Substitutions in a minibinder against a PadR family regulator

The target is a PadR family transcriptional regulator from Oscillospiraceae.

Target sequence: MAIDTFKKGSIEMLTLLIMRETDIYGYQLVHLLKERSKGIITVQEGSLYPLLYRMVDAGYISGRDETVETKFGRRRTRVVYYMEPKGILRLEQLEKEYYEVQEGIENVFRYSQEHRSESSGWTGG

Starting binder: ESEAERIAENFNFSDRDEAYAFFTEIMPRLFSDSEDLSEEELEELDDEASAIFRRMLEFLRSQ

The predicted pose of the binder on its target:
């Protein structure tokens, strides 16, 4: 299993988690993922756009134009993403699946540790 | 002119699958050297990406 595949599946969930708290634009999402994961989740902004497209197409999120003023007084138009009600249900599904897989992985790790050091656990004792 | 500007000028999605293929292949290339960029340079790339994605949103709304 490629690490990139695992991270991509988690990025949708994390994006929805962040968007539940605040509407965002693309660069801000990259920053928040890095900041809130304490540097562990680092993604290139360009790699997020295929995901954002799929999420918009599925109706989990939407985008609106927003005019903002920079420090230097210039006006810019950016797409700001926000969560749709359908996205709330998607997040709940993703969270459930994530914790189920996490638990399964930990059970396998625990089994391996216990049985690597045991001579026999089934002798009737 | 940037690659993003050339792509935006020639943007012509005919369906959702073509739009997705475009974003899967092209958008990561727009940011291919972004780790070497200052915050101001990243903000400029974000503006270019936003312009491209905005046209994508218009396409989706028209479907």

All structures and effects described here are model predictions, and none has been checked by experiment.

1. What happens with tyrosine in place of the binder's Phe53, a helix 3 residue that rests against target Tyr49, Leu52, Tyr53, Val56 and Tyr81? Result: The substitution is expected to hurt, and the starting design remains the parent. The mutant cannot be placed reliably on the target. The added hydroxyl may be hard to accommodate in this largely nonpolar pocket.

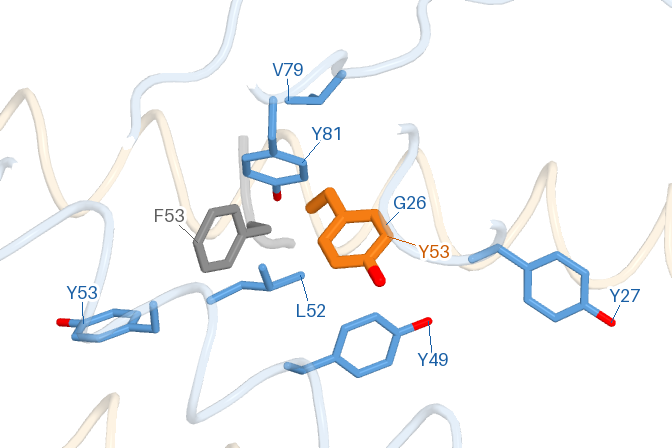
Tyrosine (orange) in place of binder Phe53 (gray), with target residues in blue, including Tyr49, Leu52, Tyr53 and Tyr81. In every panel, a dashed line is a polar contact in that particular model; the text goes by what most predictions agree on, which may be fewer bonds.

2. How does the binder fare with leucine in place of both Tyr20 and Phe31, and methionine in place of Leu60? Tyr20 lies against target Pro50, Tyr53 and Arg54, hydrogen bonding to the last. Phe31 covers target Glu45, Gly46 and Tyr49, and Leu60 meets target Tyr53 and Val56. Result: A predicted loss, so the parent stays. No dependable binding arrangement emerges. Removing aromatic surface from helix 2 could be responsible, but the substitutions cannot be separated here.

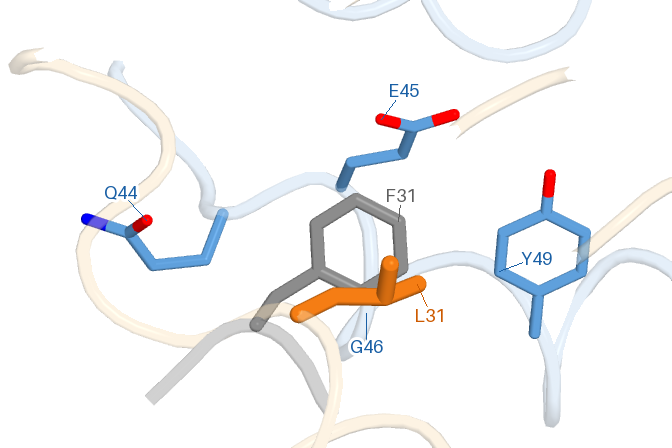
Leucine in place of binder Phe31, near target Gln44, Glu45, Gly46 and Tyr49.

3. What about leucine in place of the binder's Phe31 alone, where the ring covers target Glu45, Gly46 and Tyr49? Result: This mutant is expected to be a weaker binder and is set aside. Its position on the target is again uncertain. Glycine leaves the target's backbone exposed, and a flat ring probably covers that surface better than a branched chain.

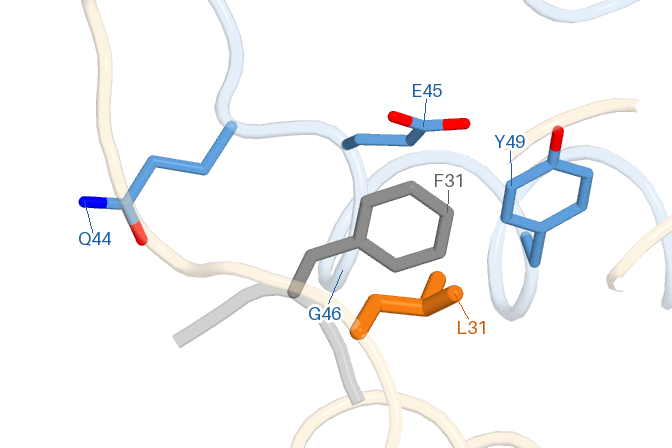
The single leucine substitution at binder Phe31, beside target Glu45, Gly46 and Tyr49.

4. What does tryptophan do in place of the binder's Phe53, amid target Tyr49, Leu52, Tyr53, Val56 and Tyr81? Result: It is predicted to be neutral, and the parent is unchanged. The indole keeps target Leu52 and Tyr53, reaches Val79 and hydrogen bonds to Tyr81, but leaves Tyr49 and Val56. Elsewhere, binder Ser34 gains a hydrogen bond to the backbone of target Glu45, while binder Tyr20 loses its bond to target Arg54. The exchanges appear to cancel.

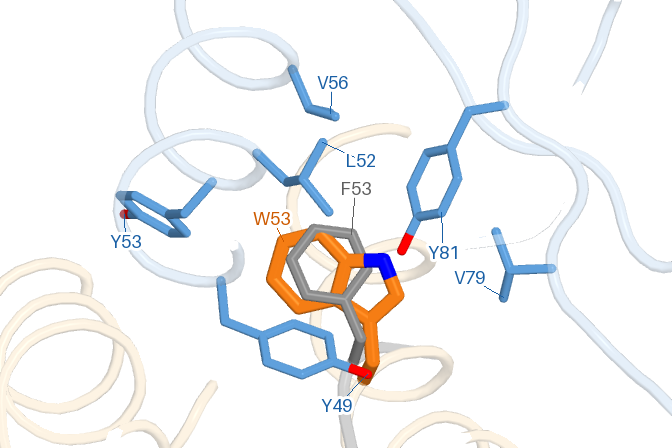
Tryptophan in place of binder Phe53, among target Leu52, Tyr53, Val79 and Tyr81.

5. How does methionine compare in place of the binder's Phe53, in the same pocket of target tyrosines, Leu52 and Val56? Result: A large predicted gain makes this mutant the parent. Methionine retains target Tyr49, Leu52, Tyr53 and Tyr81, though not Val56. Further along helix 3, binder Leu42, Asp46 and Ser50 pick up target Val30, Gly26 and Arg78, respectively. A flexible, nonpolar chain may let the helix settle better than any of the rings does.

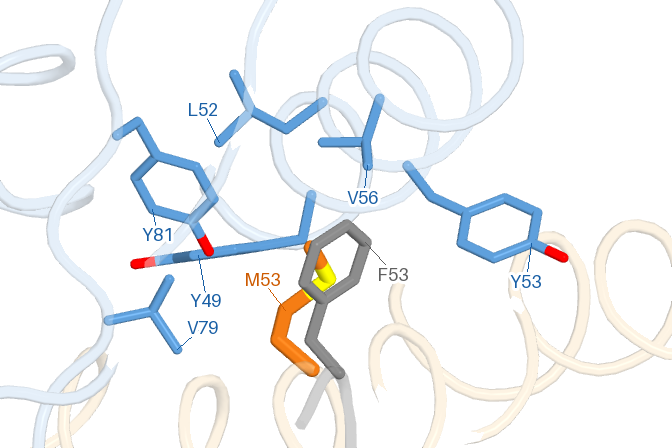
Methionine in place of binder Phe53, among target Tyr49, Leu52, Tyr53 and Tyr81.

6. What follows from arginine in place of the binder's Glu35, proline in place of Phe59 and threonine in place of Arg61? Glu35 has no lasting target contact, while Phe59 and Arg61 only graze target Tyr53 and Gly63, respectively. Result: The combination is predicted to be strongly deleterious and is dropped. The model finds no convincing complex. Proline could disrupt helix 3, since it lacks a backbone NH, although it is not tested alone.

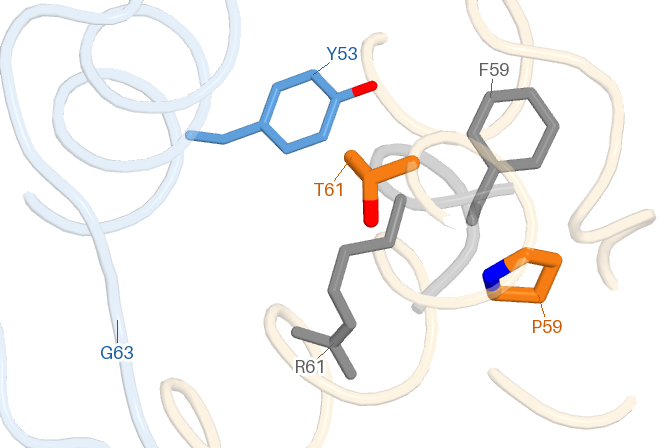
Threonine in place of binder Arg61 and proline in place of Phe59, overlaid on the parent's pose near target Tyr53 and Gly63.

7. What is the effect of tyrosine in place of both Ala19 and Pro28 in the binder's helix 2? Ala19 brushes target Tyr53, and Pro28 sits against target Gly46. Result: The pair is expected to hurt, so the parent stands. Binder Tyr19 finds no steady partner and Tyr28 hardly reaches target Gly46. Helix 3 gains salt bridges but loses packing on target Tyr27 and Val30, suggesting that the added bulk shifts the binder.

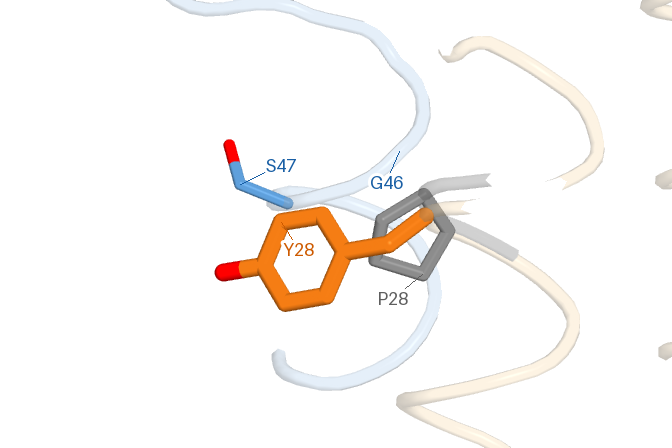
Tyrosine in place of binder Pro28, near target Gly46 and Ser47.

8. What happens with isoleucine in place of the binder's Met56, which leans on target Tyr53? Result: The substitution is predicted to destabilize the complex and is not kept. Isoleucine still touches that tyrosine, and binder Asp46 gains hydrogen bonds to the target's backbone, but binder Tyr20 and Met27 lose target Pro50. The stiffer, beta-branched side chain may alter how the binder's helices sit together.

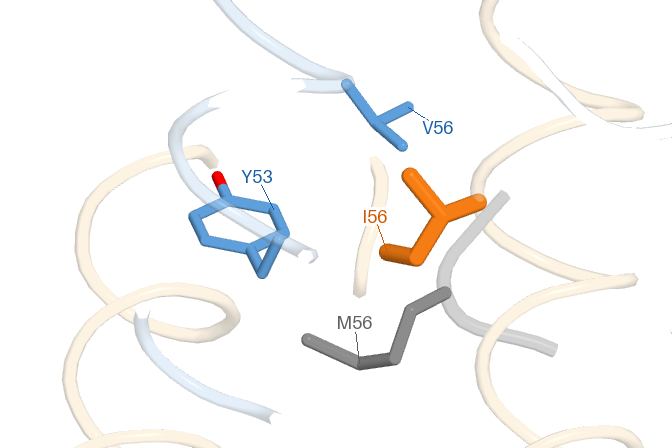
Isoleucine in place of binder Met56, beside target Tyr53 and Val56.

9. How does the binder respond to tyrosine in place of Leu42 and leucine in place of Asp46? Leu42 touches target Val30 and Glu45. Asp46 lies against target Gly26 and Tyr27 and hydrogen bonds to Tyr49. Result: The mutant is expected to be a stronger binder and becomes the parent. Binder Tyr42 hydrogen bonds to target Glu45, and binder Leu46 rests on target Tyr27. Binder Glu39 now pairs with target Lys71 and, along with Glu40, meets target Phe72. Offering target Glu45 a donor while removing a nearby negative charge plausibly helps, though the credit is shared.

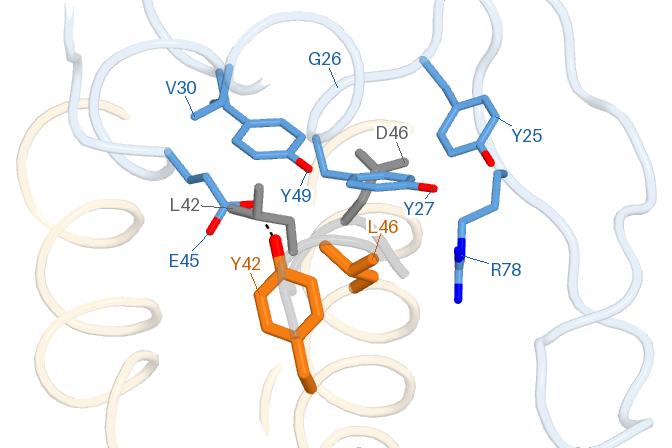
Leucine in place of binder Asp46 and tyrosine in place of Leu42, near target Tyr27, Val30, Glu45 and Tyr49.

10. What comes of serine in place of the binder's Ala19, alanine in place of Phe23 and phenylalanine in place of Leu57? Ala19 grazes target Tyr53, Phe23 contacts target Tyr49, Pro50 and Tyr53, and Leu57 meets target Val56. Result: The set is predicted to be beneficial, and all of it carries forward. Ser19 hydrogen bonds to target Tyr53, Ala23 keeps only target Pro50, and Phe57 spans target Tyr53, Val56 and Tyr81. Binder Tyr20 also gains a hydrogen bond to target Asp57. Moving bulk from helix 2 to helix 3 may improve the fit around target Tyr53.

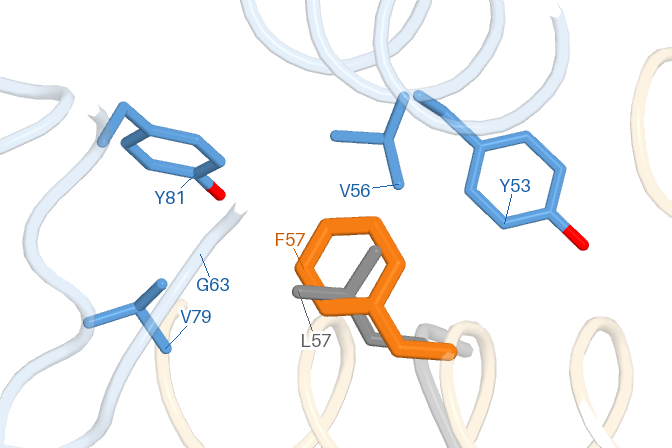
Phenylalanine in place of binder Leu57, among target Tyr53, Val56, Val79 and Tyr81.

11. What about valine in place of the binder's Tyr20 and phenylalanine in place of Met53? Tyr20 contacts target Tyr53, Arg54 and Asp57, hydrogen bonding to the aspartate, while Met53 lies against target Tyr49 and Tyr53. Result: A large predicted loss leaves the parent in place. No trustworthy pose remains. Valine cannot supply the hydrogen bond, and phenylalanine reverses an earlier predicted gain, so both may contribute.

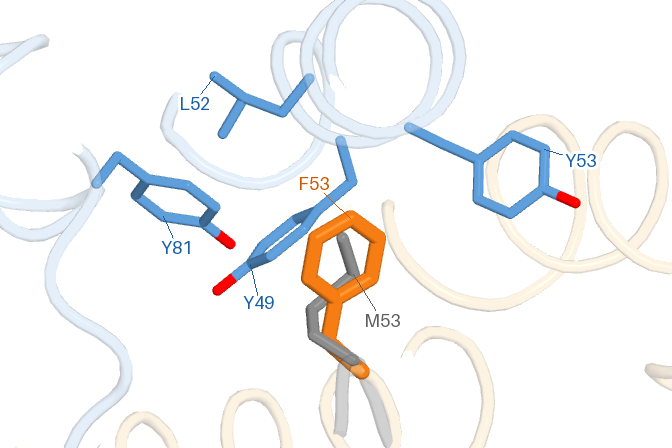
Phenylalanine in place of binder Met53, among target Tyr49, Leu52, Tyr53 and Tyr81.

12. How does the binder fare with methionine in place of Ser19 and tyrosine in place of Leu46? Ser19 hydrogen bonds to target Tyr53, and Leu46 touches target Tyr27 and Arg78. Result: This is expected to hurt badly and is discarded. Tyr46 keeps those neighbors and adds a hydrogen bond to the backbone of target Gly26. Met19, however, touches target Tyr53 without the serine's bond, and binder Tyr20 loses target Asp57. The larger residues may pry that end of helix 2 away.

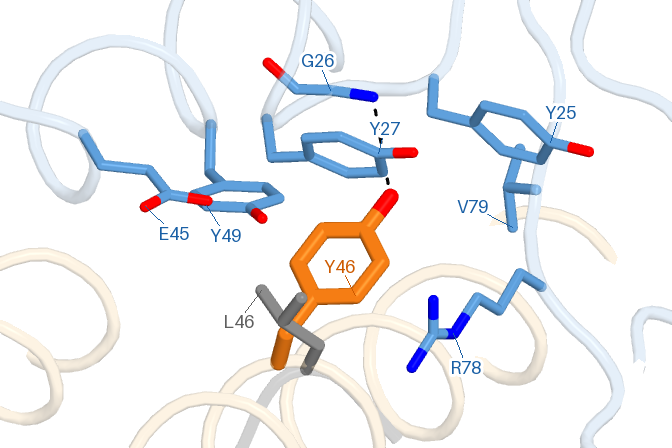
Tyrosine in place of binder Leu46, near target Gly26, Tyr27 and Arg78.

13. What do histidine in place of the binder's Tyr20 and asparagine in place of Asp47 do? Tyr20 lies against target Tyr53 and Arg54 and hydrogen bonds to Asp57. Asp47 forms salt bridges with target Arg76 and Arg78. Result: They are predicted to stabilize the complex, giving a new parent. Histidine preserves the tyrosine's contacts, hydrogen bond included. Asparagine still touches target Arg76, whose salt bridge passes to binder Glu44. The smaller polar ring may fit better, but the contacts do not clearly explain the gain.

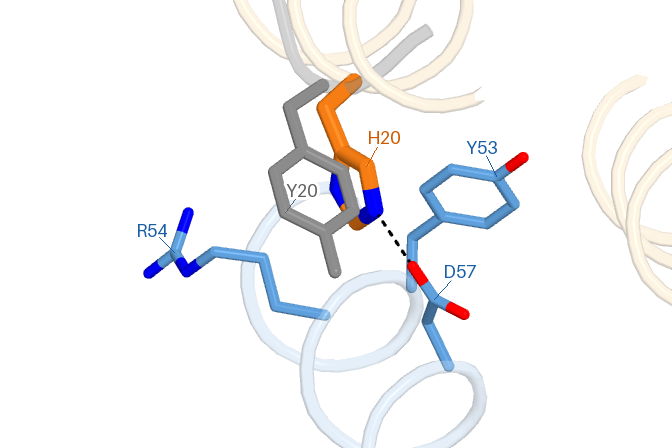
Histidine in place of binder Tyr20, beside target Tyr53, Arg54 and Asp57.

14. What happens with glycine in place of the binder's Asp33, a helix 2 residue with no persistent target contact? Result: The mutant is expected to be a much weaker binder and is not adopted. The model cannot settle on a binding mode. Contacts offer no explanation, but glycine's flexibility may loosen the helix.

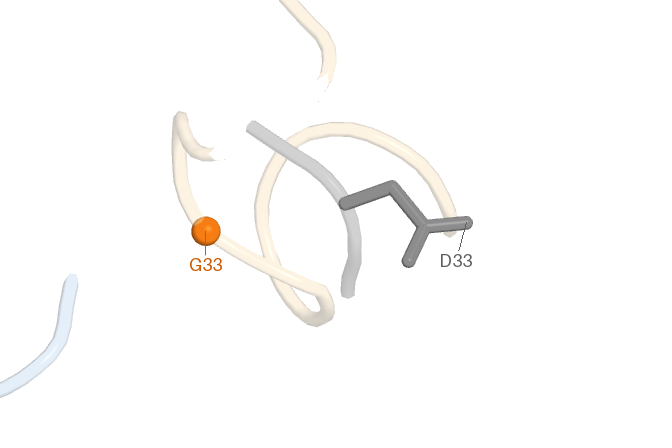
Glycine in place of binder Asp33, overlaid on the parent's pose, with no target residue near enough to show.

15. What is the effect of lysine in place of the binder's Arg16, which forms a salt bridge with target Asp57? Result: It is predicted to be strongly deleterious, so arginine stays. The binder's placement becomes uncertain even though the charge is preserved. Arginine's reach and its broad hydrogen-bonding group probably matter.

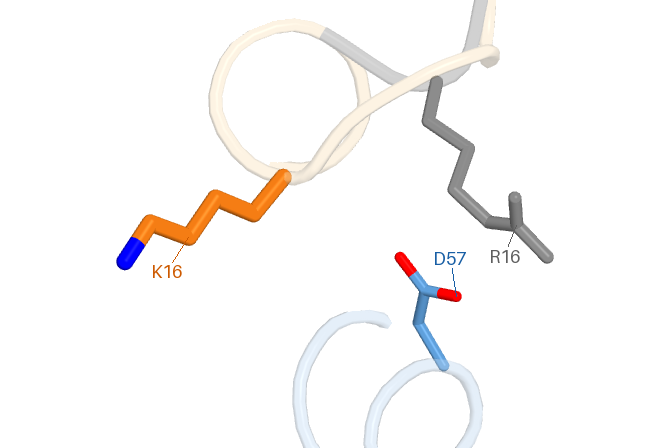
Lysine in place of binder Arg16, overlaid on the parent's pose beside target Asp57.

16. What about glutamate in place of the binder's Arg16, leucine in place of Phe31 and aspartate in place of Glu39? Arg16 pairs with target Asp57, Phe31 covers target Glu45 and Tyr49, and Glu39 pairs with target Lys71 while touching Phe72. Result: The predicted loss is large, and the parent is retained. No credible complex is found. Glu16 would face a like charge, Leu31 is already unfavorable alone, and Asp39 has less reach, so any of them could contribute.

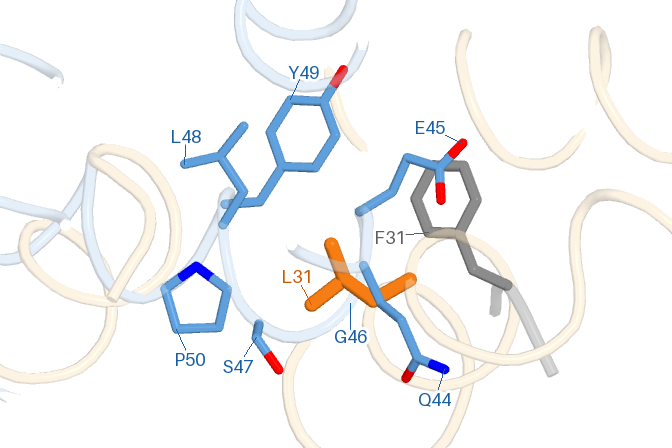
Leucine in place of binder Phe31, overlaid on the parent's pose near target Glu45, Gly46 and Tyr49.

17. How does glutamine perform in place of the binder's Glu39, the partner of target Lys71 and Phe72? Result: It is expected to hurt greatly and is rejected. The mutant has no well-defined pose. Glutamine is similar in size but neutral, which suggests that the salt bridge to this target loop is important.

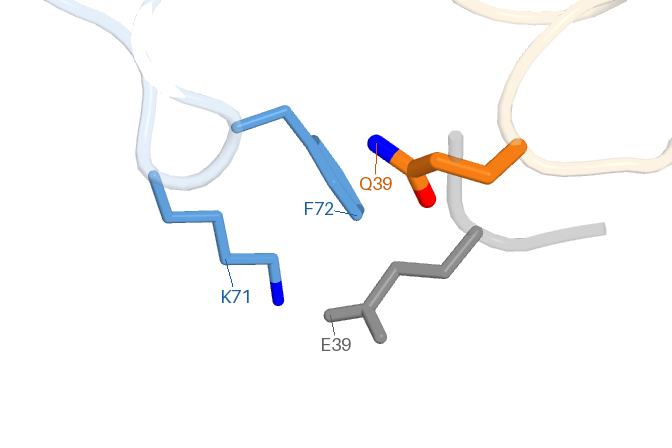
Glutamine in place of binder Glu39, overlaid on the parent's pose near target Lys71 and Phe72.

18. What follows from lysine in place of the binder's Arg16 and aspartate in place of Glu43? Arg16 pairs with target Asp57, while Glu43 pairs with target Arg78 and touches Phe72. Result: The pair is predicted to destabilize the complex severely, and the parent stays. Again the binder cannot be positioned reliably. Lysine alone has a similar effect, so little can be concluded about the shorter acid.

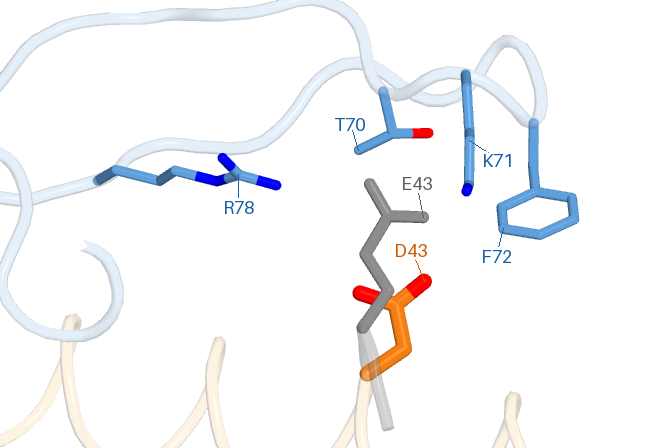
Aspartate in place of binder Glu43, overlaid on the parent's pose near target Lys71, Phe72 and Arg78.

19. What happens with glutamate in place of the binder's Thr24 and glycine in place of Asp33? Thr24 skims target Pro50, and Asp33 has no steady target partner. Result: A large predicted loss, so neither is kept. Glu24 forms a salt bridge with target Arg54, and Gly33 stays clear of the target, while binder Ala23 loses target Pro50 and Met27 loses target Gly46. The new bridge apparently cannot offset the glycine, which is strongly unfavorable alone.

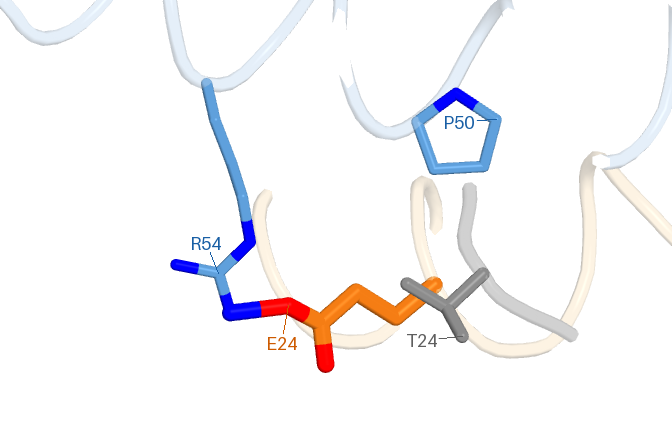
Glutamate in place of binder Thr24, near target Pro50 and Arg54.

The best design is mutant 13, which also carries the substitutions of mutants 5, 9 and 10. Its interface is modelled with confidence, and it is expected to bind much more strongly than the starting design.

Final binder: ESEAERIAENFNFSDRDESHAFATEIMPRLFSDSEDLSEEEYEELLNEASAIMRRMFEFLRSQ

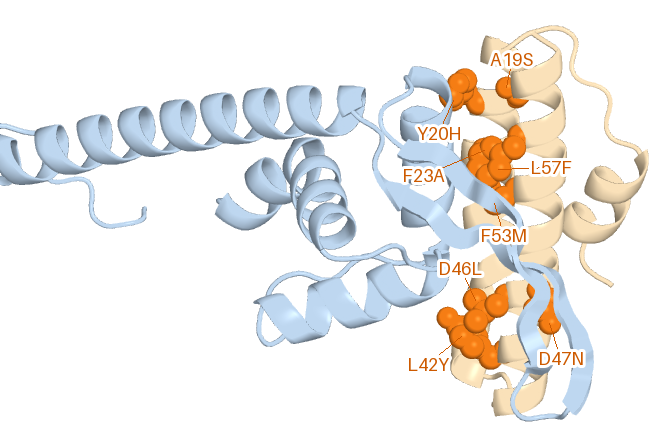
The whole final complex, with the target pale blue, the binder pale orange and side chains that differ from the start as orange spheres.

The predictions favor a nonpolar core against target Tyr49, Tyr53, Val56 and Tyr81, with flexible methionines at binder positions 53 and 56. The ring of binder Phe31 is preferred over target Glu45 and Tyr49. Other favored choices appear only in combinations: on the binder, small Ser19 and Ala23 with aromatic Phe57, a hydrogen-bonding ring at 20 for target Asp57, neutral Asn47, and Tyr42 with Leu46 facing target Glu45 and Tyr27.

Around that core, the predictions favor arginine at binder position 16 for target Asp57 and glutamate at 39 for target Lys71, with binder Glu43 and Glu44 pairing with target Arg78 and Arg76. They argue against leucine at binder position 31, tyrosine at 53, isoleucine at 56, lysine at 16 and glutamine at 39. Glycine at 33 is disfavored even though it lies away from the target, and bulky residues at 19 and proline in helix 3 are suspect, though neither is tested alone.